# Fitting a nanobody to the helices of a DUF4404 protein

The DUF4404 family protein from Lysobacter has just one phenylalanine in the sequence used here. It lies on a helix among leucines, alanines and valines, in a site bordered by polar residues and an acidic tail. A nanobody against this site was mutated step by step, each time starting from the best design so far, called the parent sequence. Nothing was measured in the lab: a model predicted the structures, and its interface score judged every change in binding.

Target sequence: MPLSRERLEAELTALEAQLPQIEDGSDRHDVLAAFARVANPVLDQAAPEDYAYAVDRVQAMLAARGLVLEDDGVG

Starting nanobody: QVQLVETGGGLVQPGGSLRLSCTASGFPFSVYGMNWVRQAPGKGLEWLSGISGSGGRKYYVDSVKGRFTISRDNAKNTLYLQMNSLQPDDTAVYFCARGPPFSVTGLSSLDYWGQGTQVTVSS

In silico complex, binder last:
């Protein structure tokens, strides 16, 4: 039951919209842990051809908000 | 459905070595970070080690650093933990658990868990 690319885009946009709320009052580690719990269900719904794109989008969301270190090794 | 199955636990003498395996199925293994966690008798869960999806980054709690080595073989969908210099206080049930595709340590980022494998270090 993989999402279409269009529906995956909608879910990724919704994830990005959640980040400011998750960040409120939390340190960086707690934000990352909380975000993991909402991000993984979205990634699980991606079609195989979209996995790399979806992972890149999730990582970019975190980077845009200064939440990941430049040396993260997730490939 | 996601499945994680640990094997390789057993009885070992102090100072000995053991290699645990965790076989993954039902998800694109190489996408996700993977982790080892243990629970000693009567104790809470302790995060031990994590590895990025590619295997390029590895993380350890200080108490096992230098003794334990995490690795993965993405062609075999298998996560490993090499444990050396084992001591009685390493006795625990060891779990593998799936994390996200970004760096975060600890328990609260883990979504799927195996059933665990018992490791006993005793004379």
């Amino acid at each position: 039951m993989p999402l279409s690319r269009e529906r995956l885009e909608a879910e990724l946009t919704a994830l990005e919209a959640q980040l400011p709320q998750i960040e409120d009052g939390s340190d960086r580690h707690d934000v990352l842990a909380a975000f993991a719990r909402v991000a993984n269900p979205v990634l699980d719904q991606a079609a195989p051809e979209d996995y790399a794109y979806a992972v890149d989008r999730v990582q970019a969301m975190l980077a845009a908000r200064g939440l990941v270190l430049e040396d993260d090794g997730v490939g | 459905q996601v499945q994680l199955v640990e094997t390789g636990g057993g009885l070992v003498q102090p100072g000995g070595s053991l290699r645990l395996s965790c076989t993954a199925s039902g998800f694109p293994f190489s996408v996700y970070g993977m982790n080892w966690v243990r629970q000693a008798p009567g104790k809470g869960l302790e995060w031990l080690s994590g590895i990025s999806g590619s295997g390029g980054r590895k993380y350890y709690v200080d108490s096992v650093k230098g003794r334990f080595t995490i690795s993965r073989d993405n062609a075999k969908n298998t996560l490993y933990l090499q444990m050396n210099s084992l001591q009685p206080d390493d006795t625990a049930v060891y779990f593998c658990a799936r994390g996200p595709p970004f760096s975060v340590t600890g328990l609260s980022s883990l979504d799927y868990w195996g059933q665990g494998t018992q490791v006993t270090v005793s004379s």

In the starting complex, the nanobody's CDR3 loop lay across the helices, with its F102 against the target's phenylalanine, F35. CDR1 sat near target residues N40, D44 and Y51, while CDR2 reached the tail.

## CDR3 and the helical face

Step 1 made Y32N/S52W/P100T/S103H across all three loops, and predicted binding was far weaker. In the parent sequence, Y32 of CDR1 had rested on target N40 and hydrogen-bonded to D44, while P100 of CDR3 lay against target A36. Nearby S103 only grazed the target, and S52 of CDR2 had no consistent partner. The model could not place the variant reliably. Losing the tyrosine and proline contacts may have mattered, but the mutations could not be judged separately.

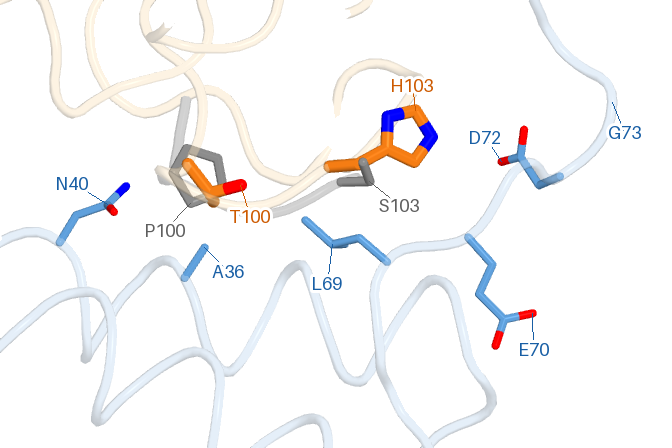
Nanobody mutations S103H and P100T are shown near target A36, N40, D72 and G73, with old side chains in gray, new ones in orange and target residues in blue. Throughout, dashed lines are the polar contacts of just the one model drawn; the text goes by what most predictions agree on, which may be fewer bonds.

In step 2, P101N in CDR3 came out far behind in the prediction. The proline had nestled against target L43 and V55, with its backbone hydrogen-bonded to target Q59. No dependable arrangement emerged for asparagine, whose polar amide may be a poor match for those hydrocarbon neighbors.

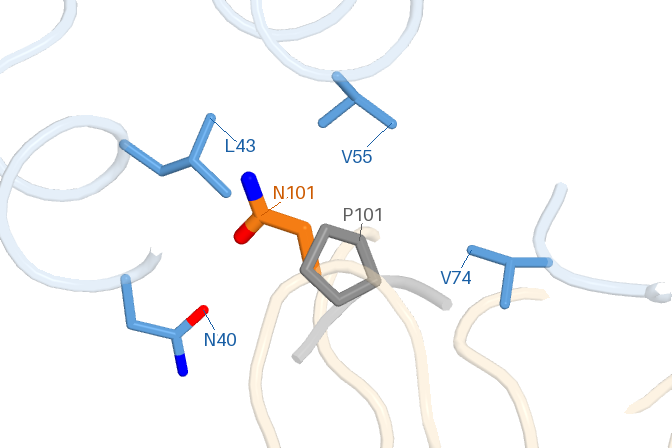
P101N is shown near target N40, L43 and V55, with the variant laid onto the parent's pose.

Step 3 tried P101L, which also left the nanobody much less likely to bind, by the model. Leucine is hydrophobic, like target L43 and V55, yet no clear binding mode replaced the proline's. Greasiness alone was evidently not enough, and the longer, branched side chain may have needed more room than the site offered.

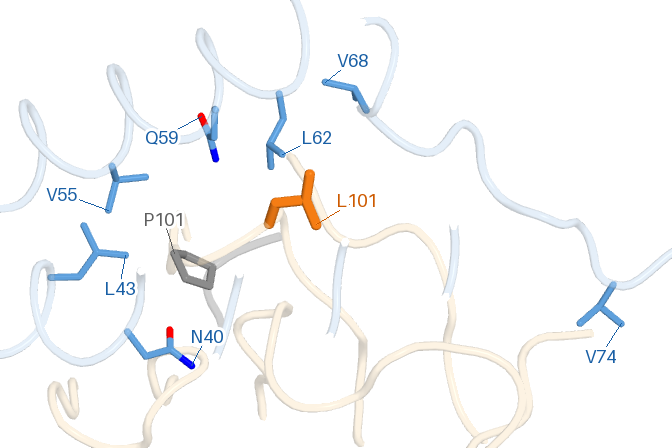
P101L is shown among target L43, V55, Q59 and L62.

## The rim of the site and the acidic tail

For step 4, P28A/R57S/S108V/S109Y was predicted to be severely damaging. P28 in CDR1 had touched target Y51, and R57 in CDR2 had touched G73 in the target's tail. In CDR3, S108 had made a backbone hydrogen bond to target R37, and S109 had sat against target A33. The variant's position was uncertain. Shrinking the first pair could have removed support, and enlarging the serines could have crowded the helix.

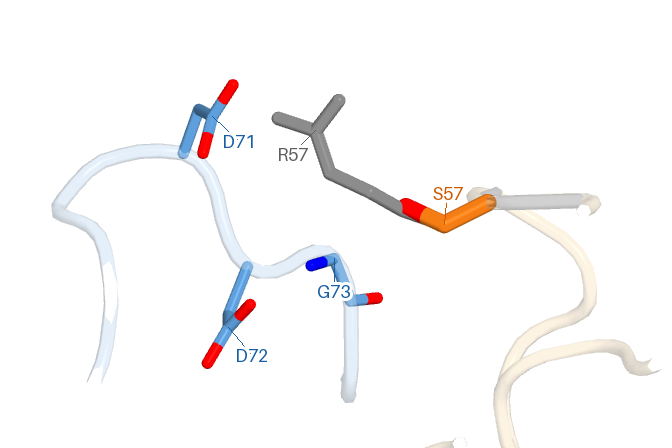
R57S is shown beside target D71, D72 and G73, with the variant superimposed on the parent's pose.

Step 5, D111H near the end of CDR3, came out about level with the parent sequence and was not kept. The aspartate had hydrogen-bonded to target N40 while sitting close to another negative charge, target D44. With histidine, the nanobody took a different pose, in which H111 leaned on target D71 and hydrogen-bonded to its backbone. Because the pose changed, this was no clean test of relieving the charge repulsion.

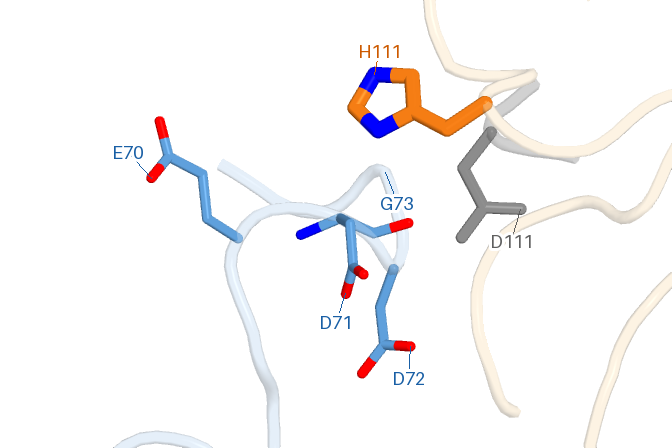
D111H is shown near target E70, D71 and D72, with the old binder laid onto the new pose.

With S108E in step 6, predicted binding was stronger, and the variant became the parent sequence. Both serine and glutamate at this CDR3 position hydrogen-bonded to target R37 through the backbone, so that contact did not explain the gain. Attraction between the new negative charge and the arginine is plausible, although no salt bridge was seen.

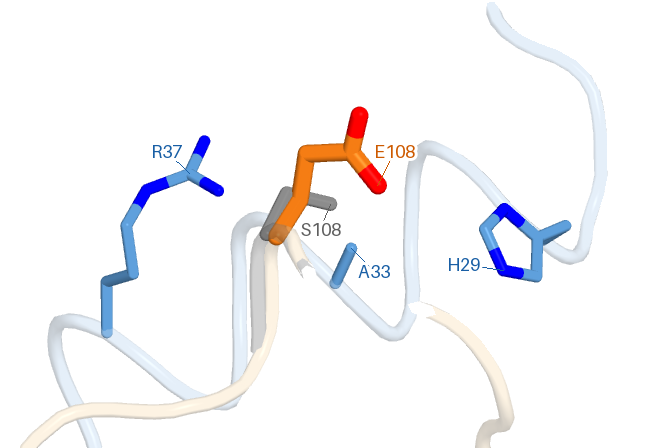
S108E is shown with target H29, A33 and R37.

## The hydrophobic patch and its neighbors

Step 7 combined S52E/R57L/F102L/T105Q and was far inferior by the score. F102 had filled a patch formed by target L32, F35, A36, V58 and L62. In the variant's altered pose, leucine kept F35 and A36 but shifted toward target L43 and N40. Further along CDR3, Q105 lost the backbone hydrogen bond to target H29.

CDR2 moved as well. R57's salt bridge with target D72 gave way to leucine contacts with target Q59 and V68, and position 52 left the tail to skim the helices. A smaller side chain in the patch and a more negative loop beside an acidic tail are both reasonable suspects.

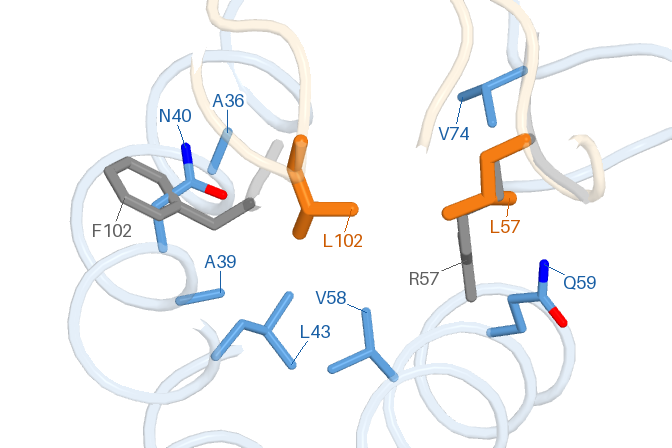
F102L and R57L are shown with target A36, N40, L43 and Q59, with the old binder superimposed on the new pose.

In step 8, P100L made predicted binding much weaker. This CDR3 proline had lain against target A36 and G75, sharing a backbone hydrogen bond with the latter. The model found no convincing placement for the variant. Proline's compact ring restricts the backbone, so leucine may have loosened the loop or crowded the helix.

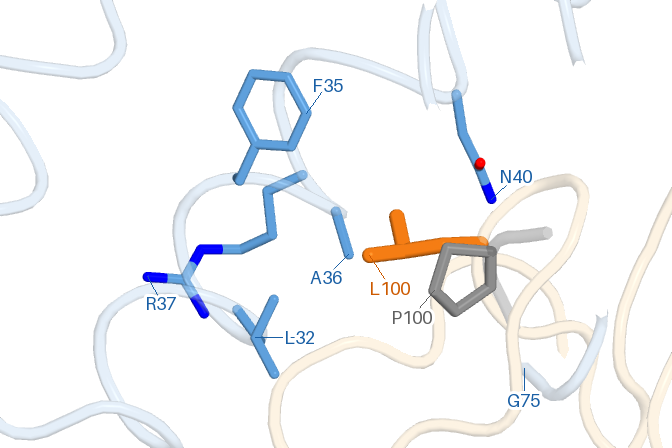
P100L is shown near target A36, N40 and G75, with the variant placed on the parent's pose.

Step 9 introduced Y32F/S103Y/V104I/T105G, which came out ahead in the prediction and was carried forward whole. Without the hydroxyl, F32 gave up the hydrogen bonds to target D44 but lay against N40, L43 and D44. Y103 traded serine's hydrogen bonds to the tail for contact with target V74. I104 touched target H29 and L32, where valine had touched L32 and A33, and G105 kept the backbone bond to H29.

Elsewhere, nanobody V31 gained contact with target L43 and V55, and nanobody P28 with target D44. The backbone bonds from G99 to target N40 and from E108 to target R37 disappeared. Closer packing may have outweighed the lost hydrogen bonds, though no single mutation could be credited.

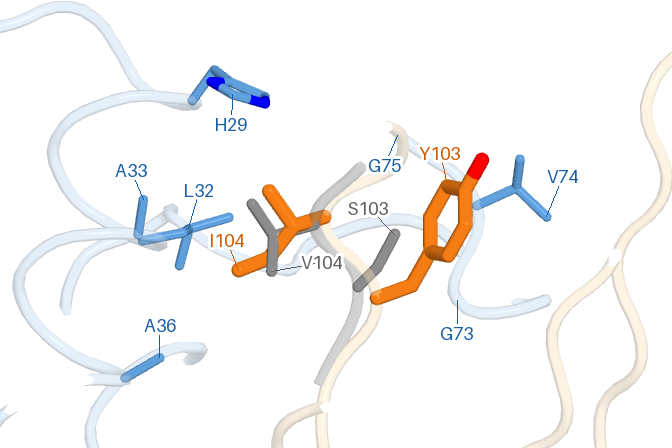
S103Y and V104I are shown with target H29, L32, A33 and V74.

Step 10, F32Y/R57S/F102G/Y103P, fell far behind the new parent sequence in the prediction. Glycine removed the ring that had covered the hydrophobic patch. The mutations at 57 and 103 replaced residues that had met the target's tail at D71, D72 and V74, and the variant had no trustworthy pose. Since tyrosine at 32 had been compatible with earlier parents, the missing F102 ring seems a likelier cause, although the new proline could also have distorted CDR3.

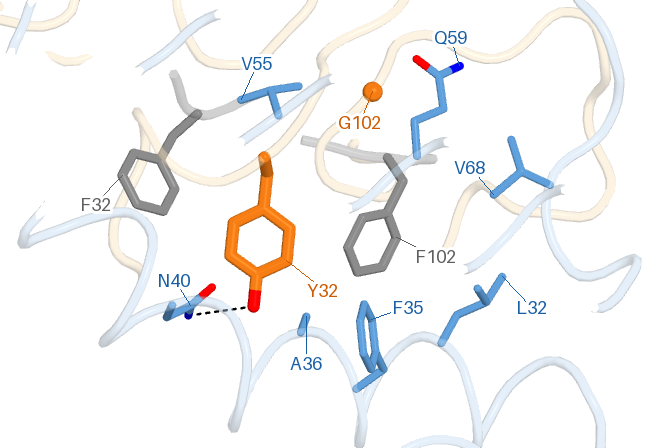
F102G and F32Y are shown with target L32, F35, A36 and N40.

## Along CDR3, from base to tip

By the model, R57N/R98L/P101Q/D111N in step 11 was far less likely to bind. R98, at the base of CDR3, had formed a salt bridge with target D44, which leucine cannot make. R57 had hydrogen-bonded to the backbone of target D71, and D111 to target N40. Glutamine at 101 also brought a larger, polar group to the position beside target L43 and V55. With no reliable structure for the variant, these possible costs could not be untangled.

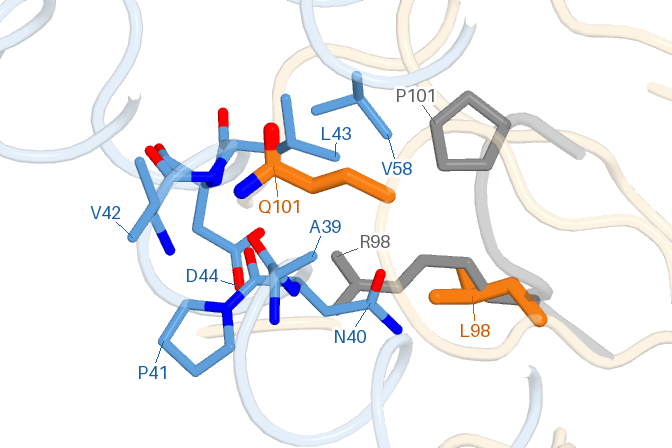
P101Q and R98L are shown near target N40, L43 and D44, with the variant laid onto the parent's pose.

Step 12, I104L, was predicted to be tolerated, with essentially no change, and the parent sequence kept isoleucine. Leucine preserved the contacts with target H29 and L32 and added A33, while neighboring G105 lost its backbone bond to target H29. The gain and loss may have offset each other at a position that accepts similar aliphatic side chains.

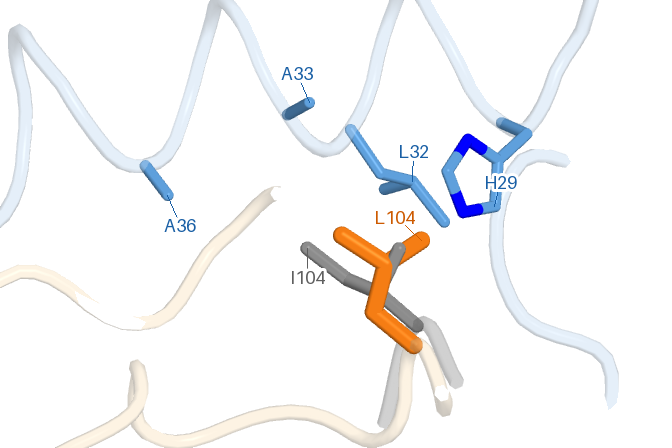
I104L is shown beside target H29, L32, A33 and A36.

In step 13, P101A was superior by the score and entered the parent sequence. Alanine retained the backbone hydrogen bond to target Q59 but no longer pressed against L43 and V55, so the contacts alone did not account for the improvement. Taken with the asparagine and leucine results, this suggests a tight space, where a small side chain lets the backbone settle against the target.

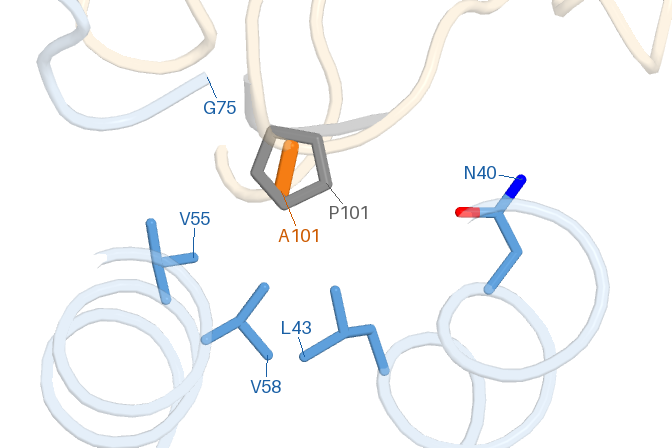
P101A is shown with target N40, L43, V55 and V58.

Predicted binding became much weaker when step 14 applied F32Y/F102Q/Y103H/D111T. Beforehand, F32 and D111 had both met target N40, Y103 had only brushed the surface, and F102 had still occupied the hydrophobic patch. Afterward, the model could not settle on a pose. A polar glutamine would be expected to suit that patch poorly, but the accompanying mutations may have contributed.

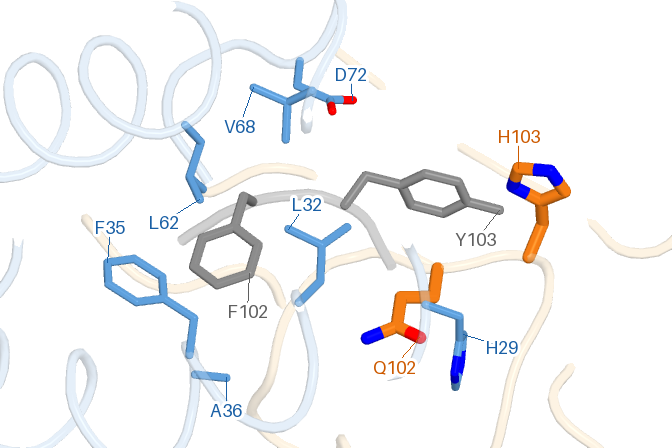
F102Q and Y103H are shown near target L32, F35, L62 and D72, with the variant superimposed on the parent's pose.

## CDR1 and the surface around target Y51

Step 15 made V31M in CDR1, a mutation predicted to be highly damaging. Valine had fitted against target L43, Y51 and V55, whereas the methionine variant could not be positioned with confidence. Both residues are hydrophobic, which points to shape: a long, flexible chain may not fit where a short, branched one did.

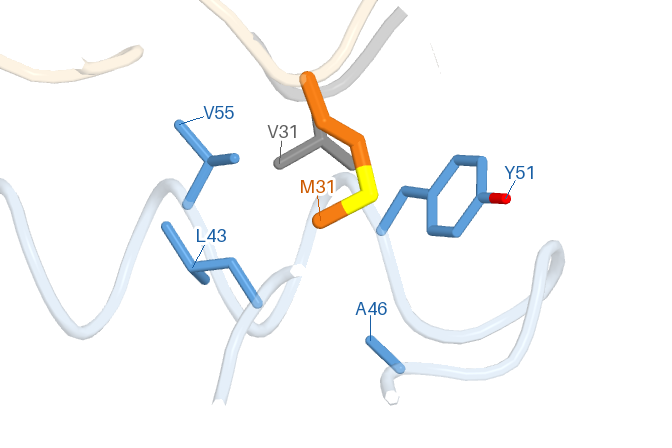
V31M is shown among target L43, A46, Y51 and V55.

P28S, in step 16, came out far behind in the prediction. The CDR1 proline had rested on target D44 and Y51, and no well-defined complex emerged with serine. Proline rings often sit favorably against aromatic side chains, so serine may have cost both that contact and some loop rigidity.

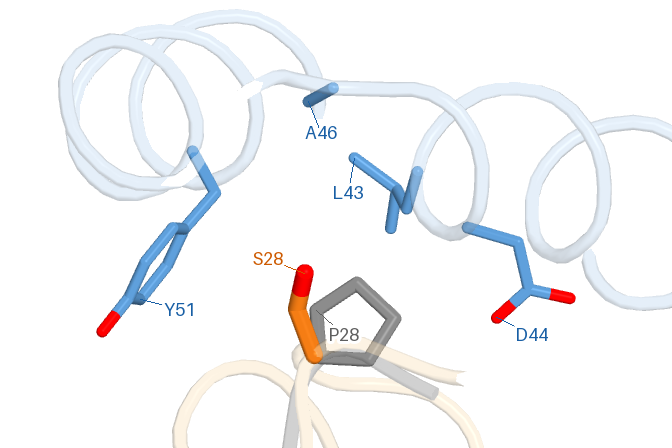
P28S is shown near target L43, D44, A46 and Y51.

## The whole interface

The best design was the one from step 13, carrying Y32F/P101A/S103Y/V104I/T105G/S108E. Its predicted binding was far stronger than the starting nanobody's, and the model was confident in its interface.

Final nanobody: QVQLVETGGGLVQPGGSLRLSCTASGFPFSVFGMNWVRQAPGKGLEWLSGISGSGGRKYYVDSVKGRFTISRDNAKNTLYLQMNSLQPDDTAVYFCARGPAFYIGGLESLDYWGQGTQVTVSS

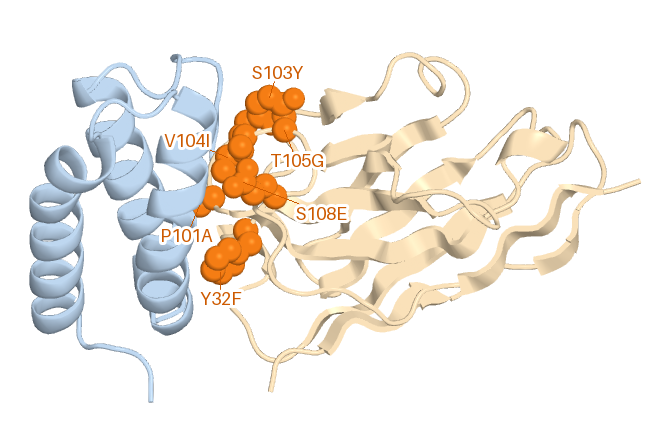
The final complex is shown with the target in pale blue, the nanobody in pale orange and the side chains that differ from the start as orange spheres.

The predictions favored a hydrophobic center built on CDR3. Nanobody F102 covered target L32, F35, A36, V58 and L62, and every variant that replaced it fared much worse, though it was never mutated alone. Beside it, the model preferred proline at 100 and a small residue at 101, with alanine ahead of proline. Isoleucine and leucine served about equally at 104. CDR1 supplied a second surface, with P28, V31 and an aromatic residue at 32 spanning target N40, L43, D44, Y51 and V55.

Around these surfaces, the favored design held polar contacts: nanobody R98 with target D44, D111 with target N40, and R57 and Y59 with the acidic tail. Glutamate was preferred to serine at 108, where it ended up hydrogen-bonded to target H29 despite the nearby negative charge of target D30.

The predictions argued against leucine at 100, larger or polar residues at 101, methionine at 31 and serine at 28. Overall, they favored keeping an aromatic ring in the hydrophobic patch, compact side chains where the loops run close to the helices, and polar partners around the edge.